The target was an antibiotic biosynthesis monooxygenase from Alphaproteobacteria.

Target sequence: MTVTPVNGACAYVWTYKVKPEQRAAFAEAYGPNGVWPEFFSQSPGYIRTDILADRDDPNRFSTIDYFANADARPALVAEQAEAFAAIDKRWEEATVEETFIGVFTVDSNA

Starting nanobody binder, numbered sequentially along the chain: EVQLVESGGGVVQPGGSLRLSCVASRIISLPEVVAWYRQTPGNQRDWLATINTNGSANYADSVKGRFTVSRDNAKNTVYLQMNSLRPEDTALYYCRDFLSYYWGQGTLVTVSS

The two are predicted to dock like this:
């Protein structure tokens, strides 16, 4: 079931360059049924994660994590700091580059 | 963009203490959640502790009881007080905005006689 973010929801946007041998495992872990969505689902404000594959570079991905408001993700990550750090550490070796693009507000009126 | 700068590293004997500082180097406030990590050569960075704006802190088991994180919002500074230091605490210590992917350059702590 896909939940559509409402106007005003927060979207956290990341990009990654992955090692070719780690691509399939990364896409599973960072995709909508992976370890990150499972972790984020502990927050009642979590909506969903989208994973996007770069059309031109098969080893480049973006993720968009949607939360209902600006407080949900910070509260979860602070409360579950050890678990967050463990997932981050487990997958650090899968990427050659990871970039936080920013936090955006969903604007359904555009 | 928030830039965090670590300082206070140095050489200390086993059993000694050091206090590291993490300062927001721009005119903006400290991040909502600040984390300390450390890294030894050839290894990944290890999470040590976090502190949020209200002063609530969490620690990795490896440092609990020996390290204390504290926050001084008026000085835009987070501190890591390290007591009872051991040779295995030798590492490059980083502070990080825990809610984003921004790292400092690190400050070196060497524990040796």
């Amino acid at each position: 079931m896909t939940v559509t973010p409402v106007n005003g929801a927060c979207a956290y946007v990341w990009t990654y360059k992955v090692k070719p041998e780690q691509r399939a495992a990364f896409a599973e872990a960072y995709g909508p049924n992976g370890v990150w969505p499972e972790f984020f689902s502990q927050s009642p404000g979590y909506i969903r994660t989208d994973i996007l594959a770069d059309r031109d570079d098969p080893n480049r991905f973006s993720t968009i994590d949607y939360f209902a408001n600006a407080d949900a993700r910070p509260a979860l990550v602070a409360e579950q700091a050890e678990a967050f750090a463990a997932i981050d550490k487990r997958w650090e070796e899968a990427t050659v580059e990871e970039t936080f693009i920013g936090v955006f507000t969903v604007d359904s009126n555009a | 963009e928030v830039q965090l700068v670590e300082s206070g590293g140095g050489v200390v004997q086993p059993g000694g203490s050091l206090r590291l500082s993490c300062v927001a180097s721009r005119i903006i406030s400290l991040p909502e959640v600040v984390a300390w990590y450390r890294q030894t050569p050839g290894n990944q960075r290890d999470w040590l502790a976090t502190i949020n704006t209200n002063g609530s802190a969490n620690y990795a088991d490896s440092v609990k009881g020996r390290f204390t994180v504290s926050r001084d919002n008026a000085k835009n500074t987070v501190y890591l007080q390290m007591n009872s230091l051991r040779p295995e605490d030798t590492a490059l210590y980083y502070c990080r905005d825990f809610l984003s992917y921004y790292w400092g350059q690190g400050t070196l702590v060497t524990v040796s006689s």

All structures and effects described here came from computation, and none was measured at the bench.

## Mutant 1: N58K and S100T

N58K in CDR2 and S100T in CDR3 together raised predicted affinity sharply. Binder Asn58 had hydrogen-bonded to the backbone of target Ala78, whereas the longer, positive lysine formed a salt bridge with target Glu79 and lay against Ala81. Thr100 rested on target Phe100 as the serine had, so the new charge pair was the likelier cause. This mutant became the template.

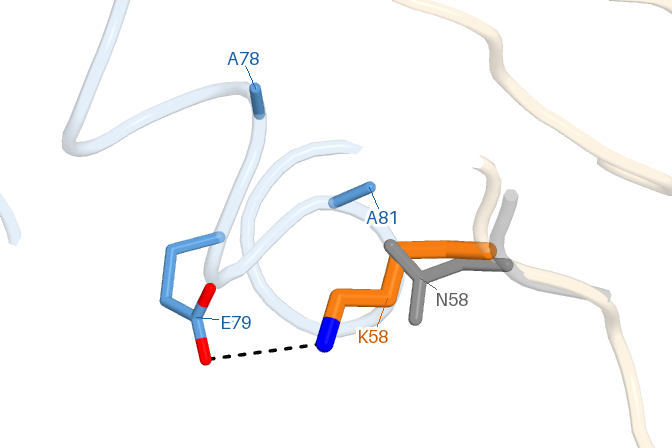
N58K near target Ala78, Glu79 and Ala81, with the old side chain gray, the new one orange and target residues blue. Only one of the repeated predictions is pictured each time, with dashes for its possible hydrogen bonds; the discussion ignores those that don't recur across predictions.

## Mutant 2: N54S and Y101P

Predicted affinity increased with N54S in CDR2 and Y101P in CDR3. Neither residue at binder position 54 kept hold of the target, and Pro101 met target Glu98 just as the tyrosine had. Proline may have stiffened the loop in a useful shape. Both replacements entered the template.

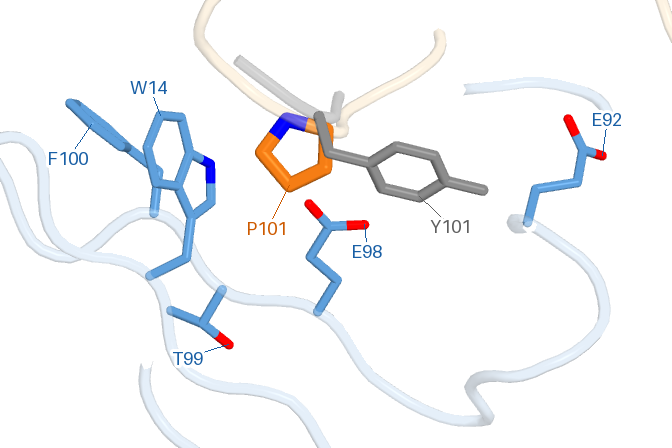
Y101P with target Trp14, Glu98 and Phe100.

## Mutant 3: R96H and P101N

The CDR3 pair R96H and P101N caused a large decrease in predicted affinity, and no reliable complex was modelled. Binder Arg96 had formed a salt bridge with target Asp88, which the shorter, mostly neutral histidine was unlikely to preserve. The proline beside target Glu98 was also gone, so the template stood.

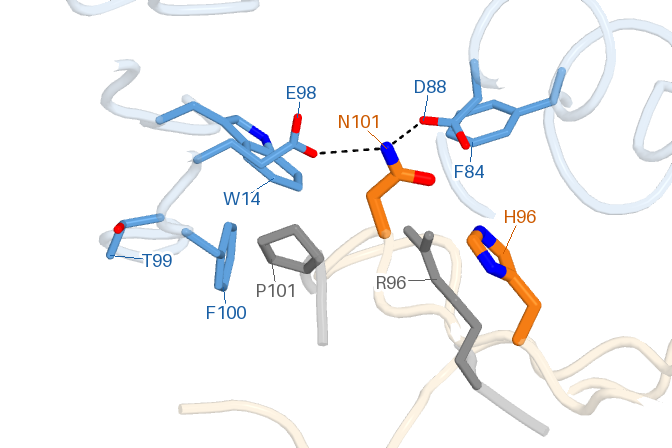
R96H and P101N with target Trp14, Asp88 and Glu98.

## Mutant 4: T50A and L99G

With T50A in CDR2 and L99G in CDR3, predicted affinity was essentially unchanged. Ala50 only grazed target Ala81, where threonine had packed. Binder Leu99 had merely brushed target Trp14 and Arg73, and glycine's contacts were also faint, so perhaps little was there to lose. Binder Asp61 came near the like-charged target Glu82. Neither replacement was kept.

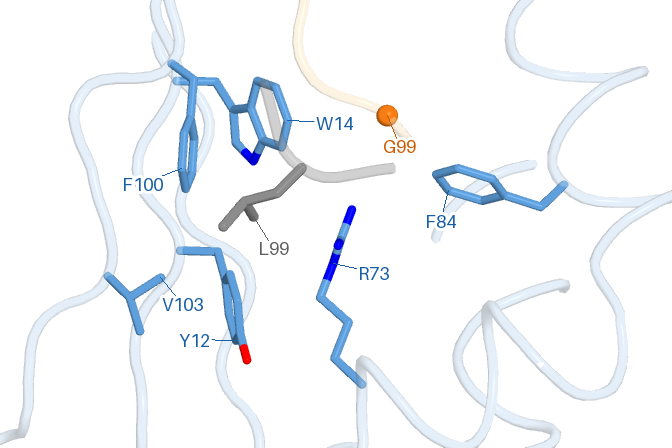
L99G with target Tyr12, Trp14 and Arg73.

## Mutant 5: K58I and P101H

Combining K58I and P101H decreased predicted affinity. Binder Ile58 still touched target Glu79 but lost the salt bridge and the contact with Ala81. His101 gained a hydrogen bond to target Glu98 and packing against Trp14 and Phe84, which apparently did not make up for losing the lysine and proline. The template was retained.

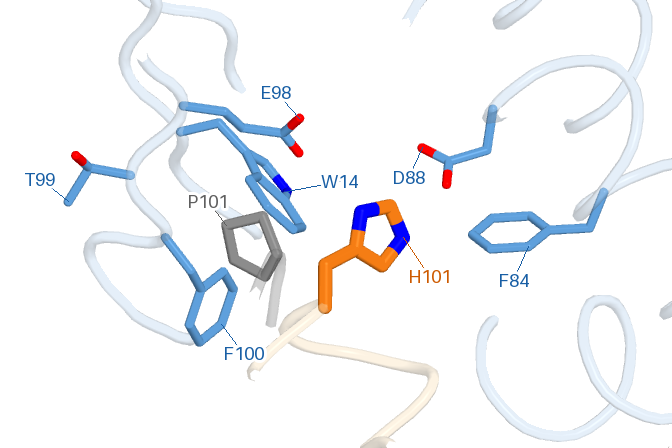
P101H with target Trp14, Phe84 and Glu98.

## Mutant 6: V33T and R96Y

V33T in CDR1, paired with R96Y, lowered predicted affinity steeply and left the binder's placement uncertain. Threonine added polarity where binder Val33 had lain against target Ala78, and tyrosine offered no positive charge to target Asp88. Either could have contributed, and both were dropped.

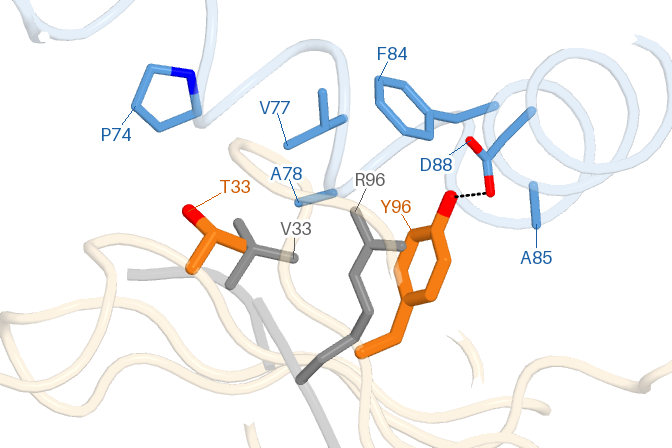
V33T and R96Y with target Ala78 and Asp88.

## Mutant 7: F98K and L99E

After F98K and L99E in CDR3, predicted affinity fell greatly, with no trustworthy binding mode. Binder Phe98 had covered target Val77, Ala81, Phe84 and Ala85, a nonpolar helical patch where burying a charge would probably be costly. Glutamate added another charge next door, in place of the loosely engaged Leu99. The mutant was discarded.

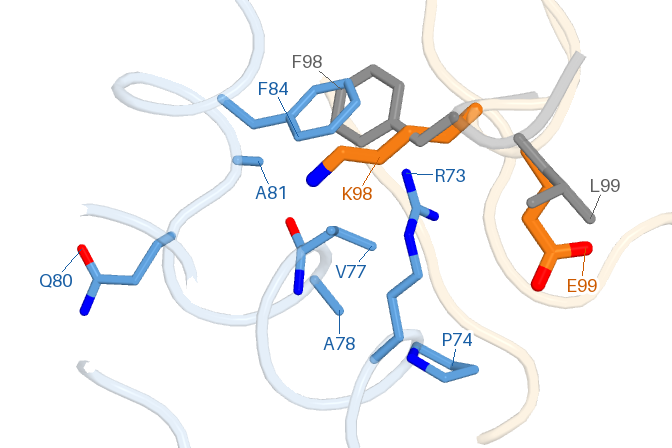
F98K and L99E laid onto the earlier design's pose, with target Arg73, Val77, Ala81 and Phe84.

## Mutant 8: T50D and P101G

A large drop in predicted affinity followed T50D and P101G, and the complex could not be modelled with confidence. Aspartate put a charge where binder Thr50 had met the methyl group of target Ala81, while glycine may have loosened the loop beside target Glu98. The template did not change.

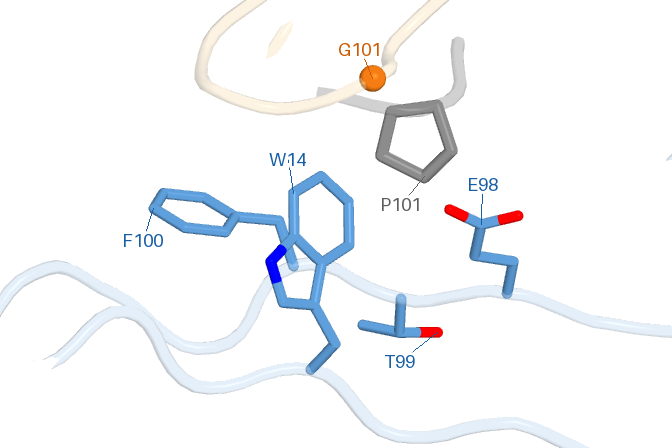
P101G with target Trp14, Glu98 and Phe100.

## Mutant 9: E32V and F98Y

E32V in CDR1 and F98Y left predicted affinity about level. Binder Val32 leaned on target Pro74 as the glutamate had. Tyr98 kept target Val77 and reached Pro74, but gave up Ala81, Phe84 and Ala85. An aromatic ring thus seemed able to shift here without net cost. The pair was not adopted.

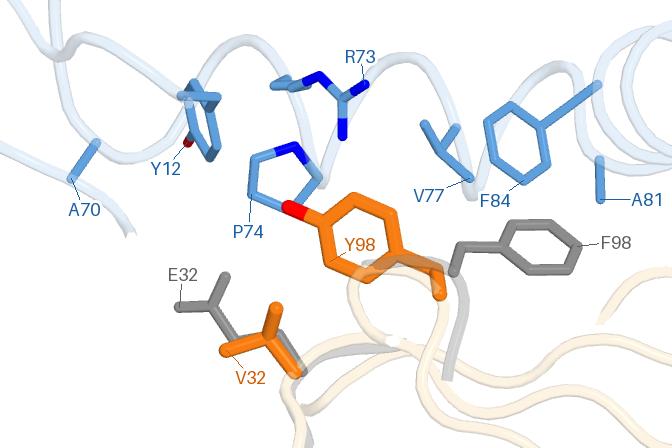
E32V and F98Y with target Pro74, Val77, Ala81 and Phe84.

## Mutant 10: L30R and T50S

L30R in CDR1 and T50S increased predicted affinity. Binder position 30 made no lasting target contact before or after, and Ser50 touched target Ala81 more lightly than threonine had, so these contacts did not explain the gain. This became the template, and in its model binder Leu99 sat firmly against the target's strands.

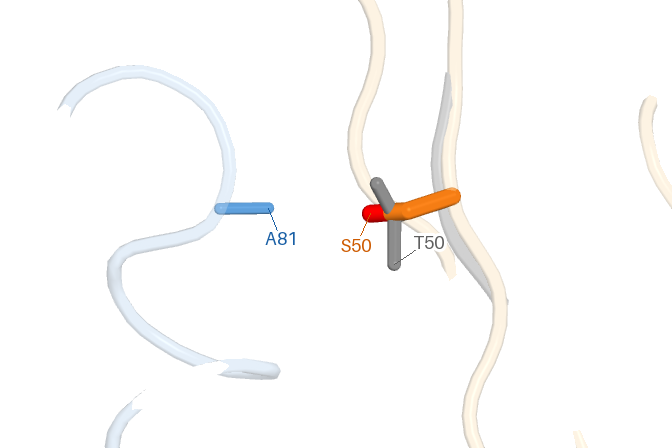
T50S beside target Ala81.

## Mutant 11: F98L and L99V

Predicted affinity decreased with F98L and L99V. Binder Leu98 kept the phenylalanine's partners, and both new residues made backbone hydrogen bonds to target Arg73. However, Leu99 had packed against target Tyr12, Trp14 and Phe100, with a backbone hydrogen bond to Trp14, and valine left them for Pro74. That departure from the aromatic cluster may have been the cost, and the template stayed.

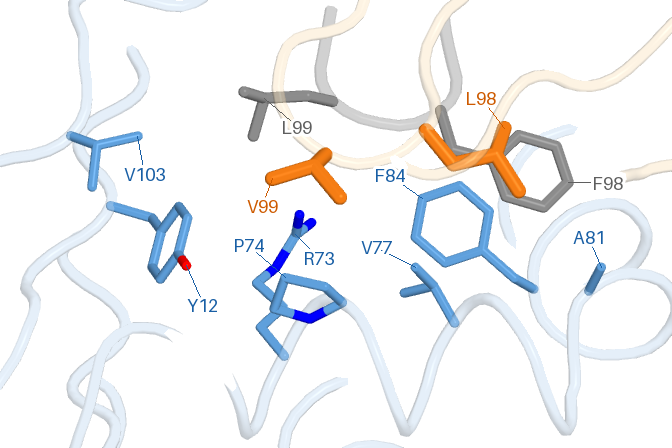
F98L and L99V with target Tyr12, Arg73, Pro74 and Phe84.

## Mutant 12: E32Q and Y102F

The replacements E32Q and, in CDR3, Y102F reduced predicted affinity. Binder Gln32 preserved the contact with target Pro74. Binder Tyr102 had lain on target Phe100 and hydrogen-bonded to its backbone, but phenylalanine made no stable contact, and binder Thr100 also let go. The missing hydroxyl was the likelier cause. Neither was carried forward.

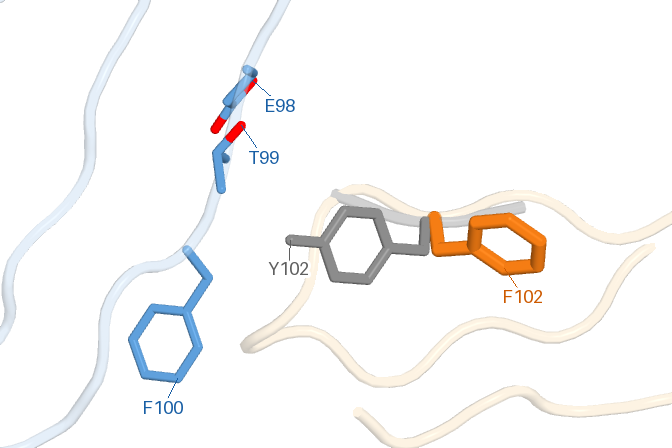
Y102F with target Glu98, Thr99 and Phe100.

## Mutant 13: A57T and L99G

A57T in CDR2 together with L99G decreased predicted affinity. Binder position 57 stayed clear of the target, while Gly99 only skimmed target Trp14 and Phe100 and lost the backbone hydrogen bond. Unlike in mutant 4, glycine here replaced a well-seated leucine, which could explain the different result. The template was kept.

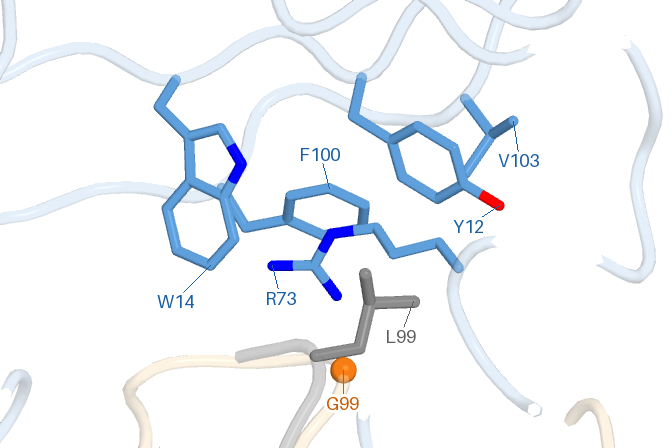
L99G with target Tyr12, Trp14 and Phe100.

## Mutant 14: R96N and F98I

R96N with F98I cut predicted affinity heavily and yielded no dependable complex. Asparagine could not form a salt bridge with target Asp88, and isoleucine removed the ring that had covered target Val77, Ala81 and Phe84. Their effects could not be separated, and both were set aside.

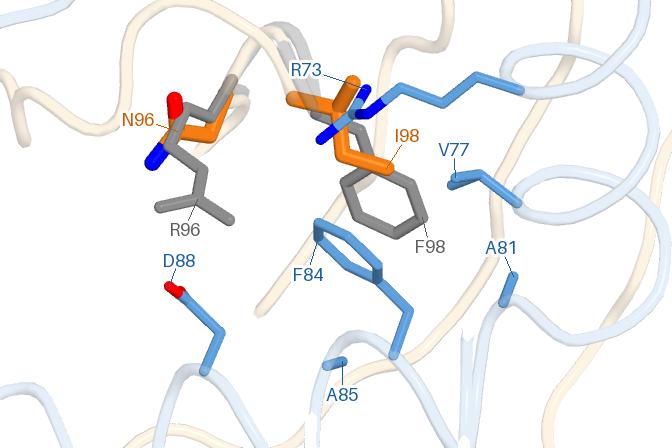
R96N and F98I with target Val77, Ala81, Phe84 and Asp88.

## Mutant 15: F98Y and P101S

For F98Y and P101S, the decrease in predicted affinity was large. Binder Tyr98 kept its packing and hydrogen-bonded to the backbone of target Ala81, and Ser101 bonded to target Glu98. Yet binder Leu99 stopped packing against target Trp14, and Tyr102 lost its hydrogen bond. Since mutant 9 had tolerated F98Y, suspicion fell on the loss of proline. The template remained.

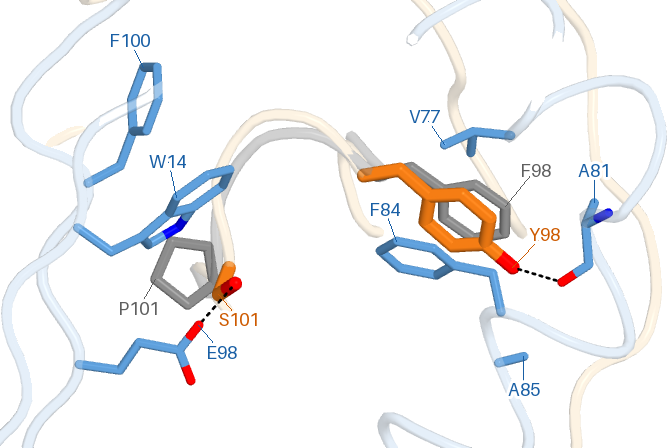
F98Y and P101S with target Ala81, Phe84 and Glu98.

## Mutant 16: N52D and L99D

Predicted affinity went down with N52D in CDR2 and L99D. Binder Asp52 sat closer to target Ala78, and Asp99 formed a salt bridge with target Arg73. That charge pair seemed a poor trade for leucine's aromatic contacts, and binder Tyr102 also ceased packing against target Phe100. The mutant was not kept.

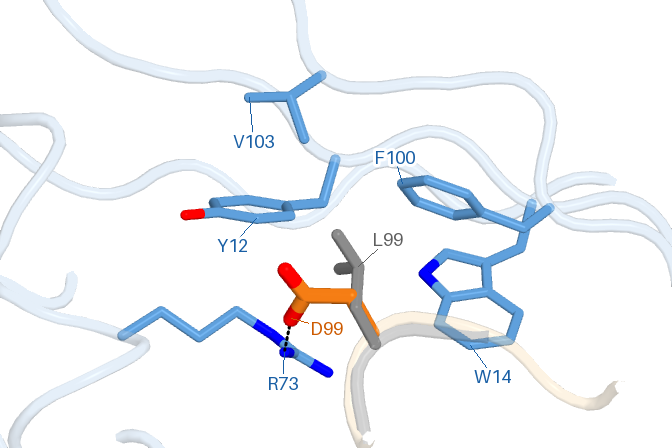
L99D with target Tyr12, Trp14, Arg73 and Phe100.

## Mutant 17: R96T and F98Y

R96T and F98Y brought a steep fall in predicted affinity, with no convincing placement on the target. Tyrosine at binder position 98 had still allowed a complex in earlier mutants, which pointed to the lost salt bridge between binder Arg96 and target Asp88. The template was unchanged.

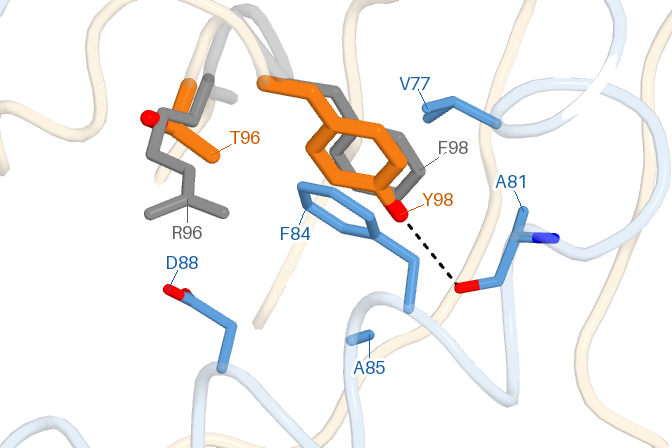
R96T and F98Y with target Ala81, Phe84 and Asp88.

## Mutant 18: V33T and L99I

Pairing V33T with L99I decreased predicted affinity. Binder Ile99 retained leucine's contacts, but Thr33 only brushed target Pro74 and Ala78, where valine had fitted against Val77 and Ala78. Binder Thr100 and Tyr102 also loosened their hold on target Phe100. Either the added polarity or a shifted loop could have been responsible, and neither replacement was retained.

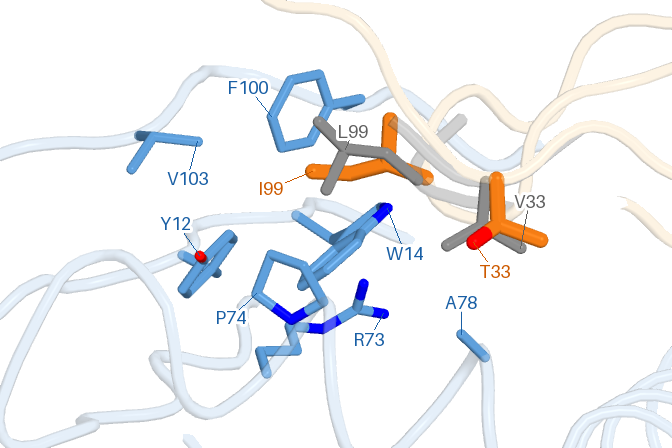
V33T and L99I with target Trp14, Pro74, Ala78 and Phe100.

## Mutant 19: K58W and L99I

With K58W and L99I, predicted affinity dropped greatly and the binding mode became uncertain. Isoleucine had fitted binder position 99 in mutant 18, so the likelier cause was the bulky, neutral tryptophan replacing the lysine paired with target Glu79. The template stood.

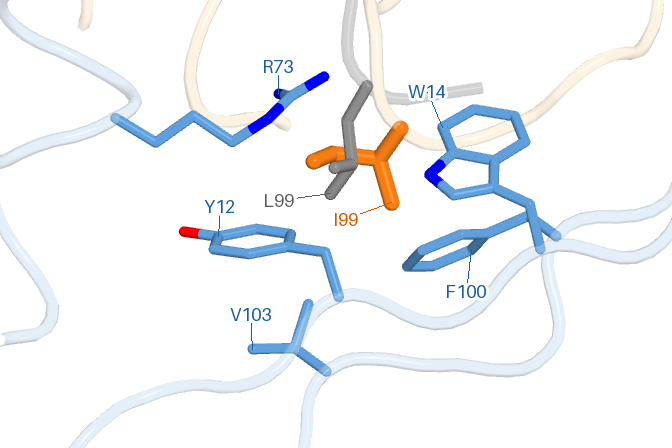
L99I with target Tyr12, Trp14 and Phe100.

## The final design

Mutant 10 was the best overall, carrying L30R, T50S, N54S, N58K, S100T and Y101P. Its modelled interface was confident and its predicted affinity far above that of the start.

Final sequence: EVQLVESGGGVVQPGGSLRLSCVASRIISRPEVVAWYRQTPGNQRDWLASINTSGSAKYADSVKGRFTVSRDNAKNTVYLQMNSLRPEDTALYYCRDFLTPYWGQGTLVTVSS

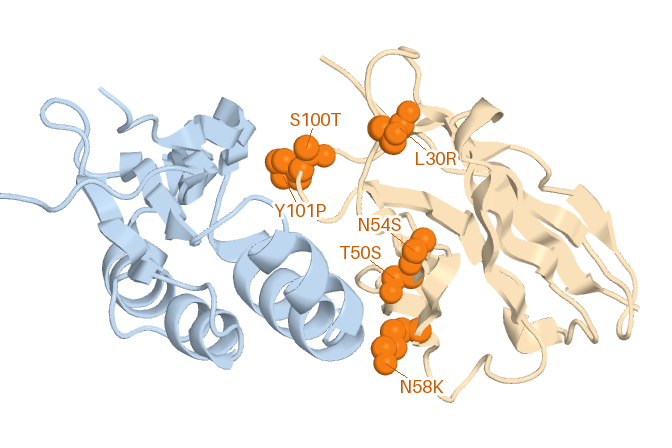
The whole final complex, with the target pale blue, the binder pale orange and side chains that differ from the start as orange spheres.

The predictions favored long, positive side chains at binder positions 96 and 58, facing target Asp88 and Glu79. They favored nonpolar packing by binder Phe98 and Val33 on the helical patch around target Val77, and by Leu99 on target Tyr12, Trp14 and Phe100. Proline at binder position 101, a hydroxyl-bearing tyrosine at 102 and a small, neutral residue at 50 were also preferred. The framework contributed through binder Trp47 on target Ala81, Glu82 and Ala85, and through salt bridges from binder Arg45 and Asp46 to target Glu92 and Lys89, though these were never varied.

The predictions argued against removing Arg96 or Lys58, placing charges at binder positions 50, 98 or 99, or trading Pro101 for extra hydrogen bonds. Because every mutant carried two replacements, these preferences for single positions remained inferences.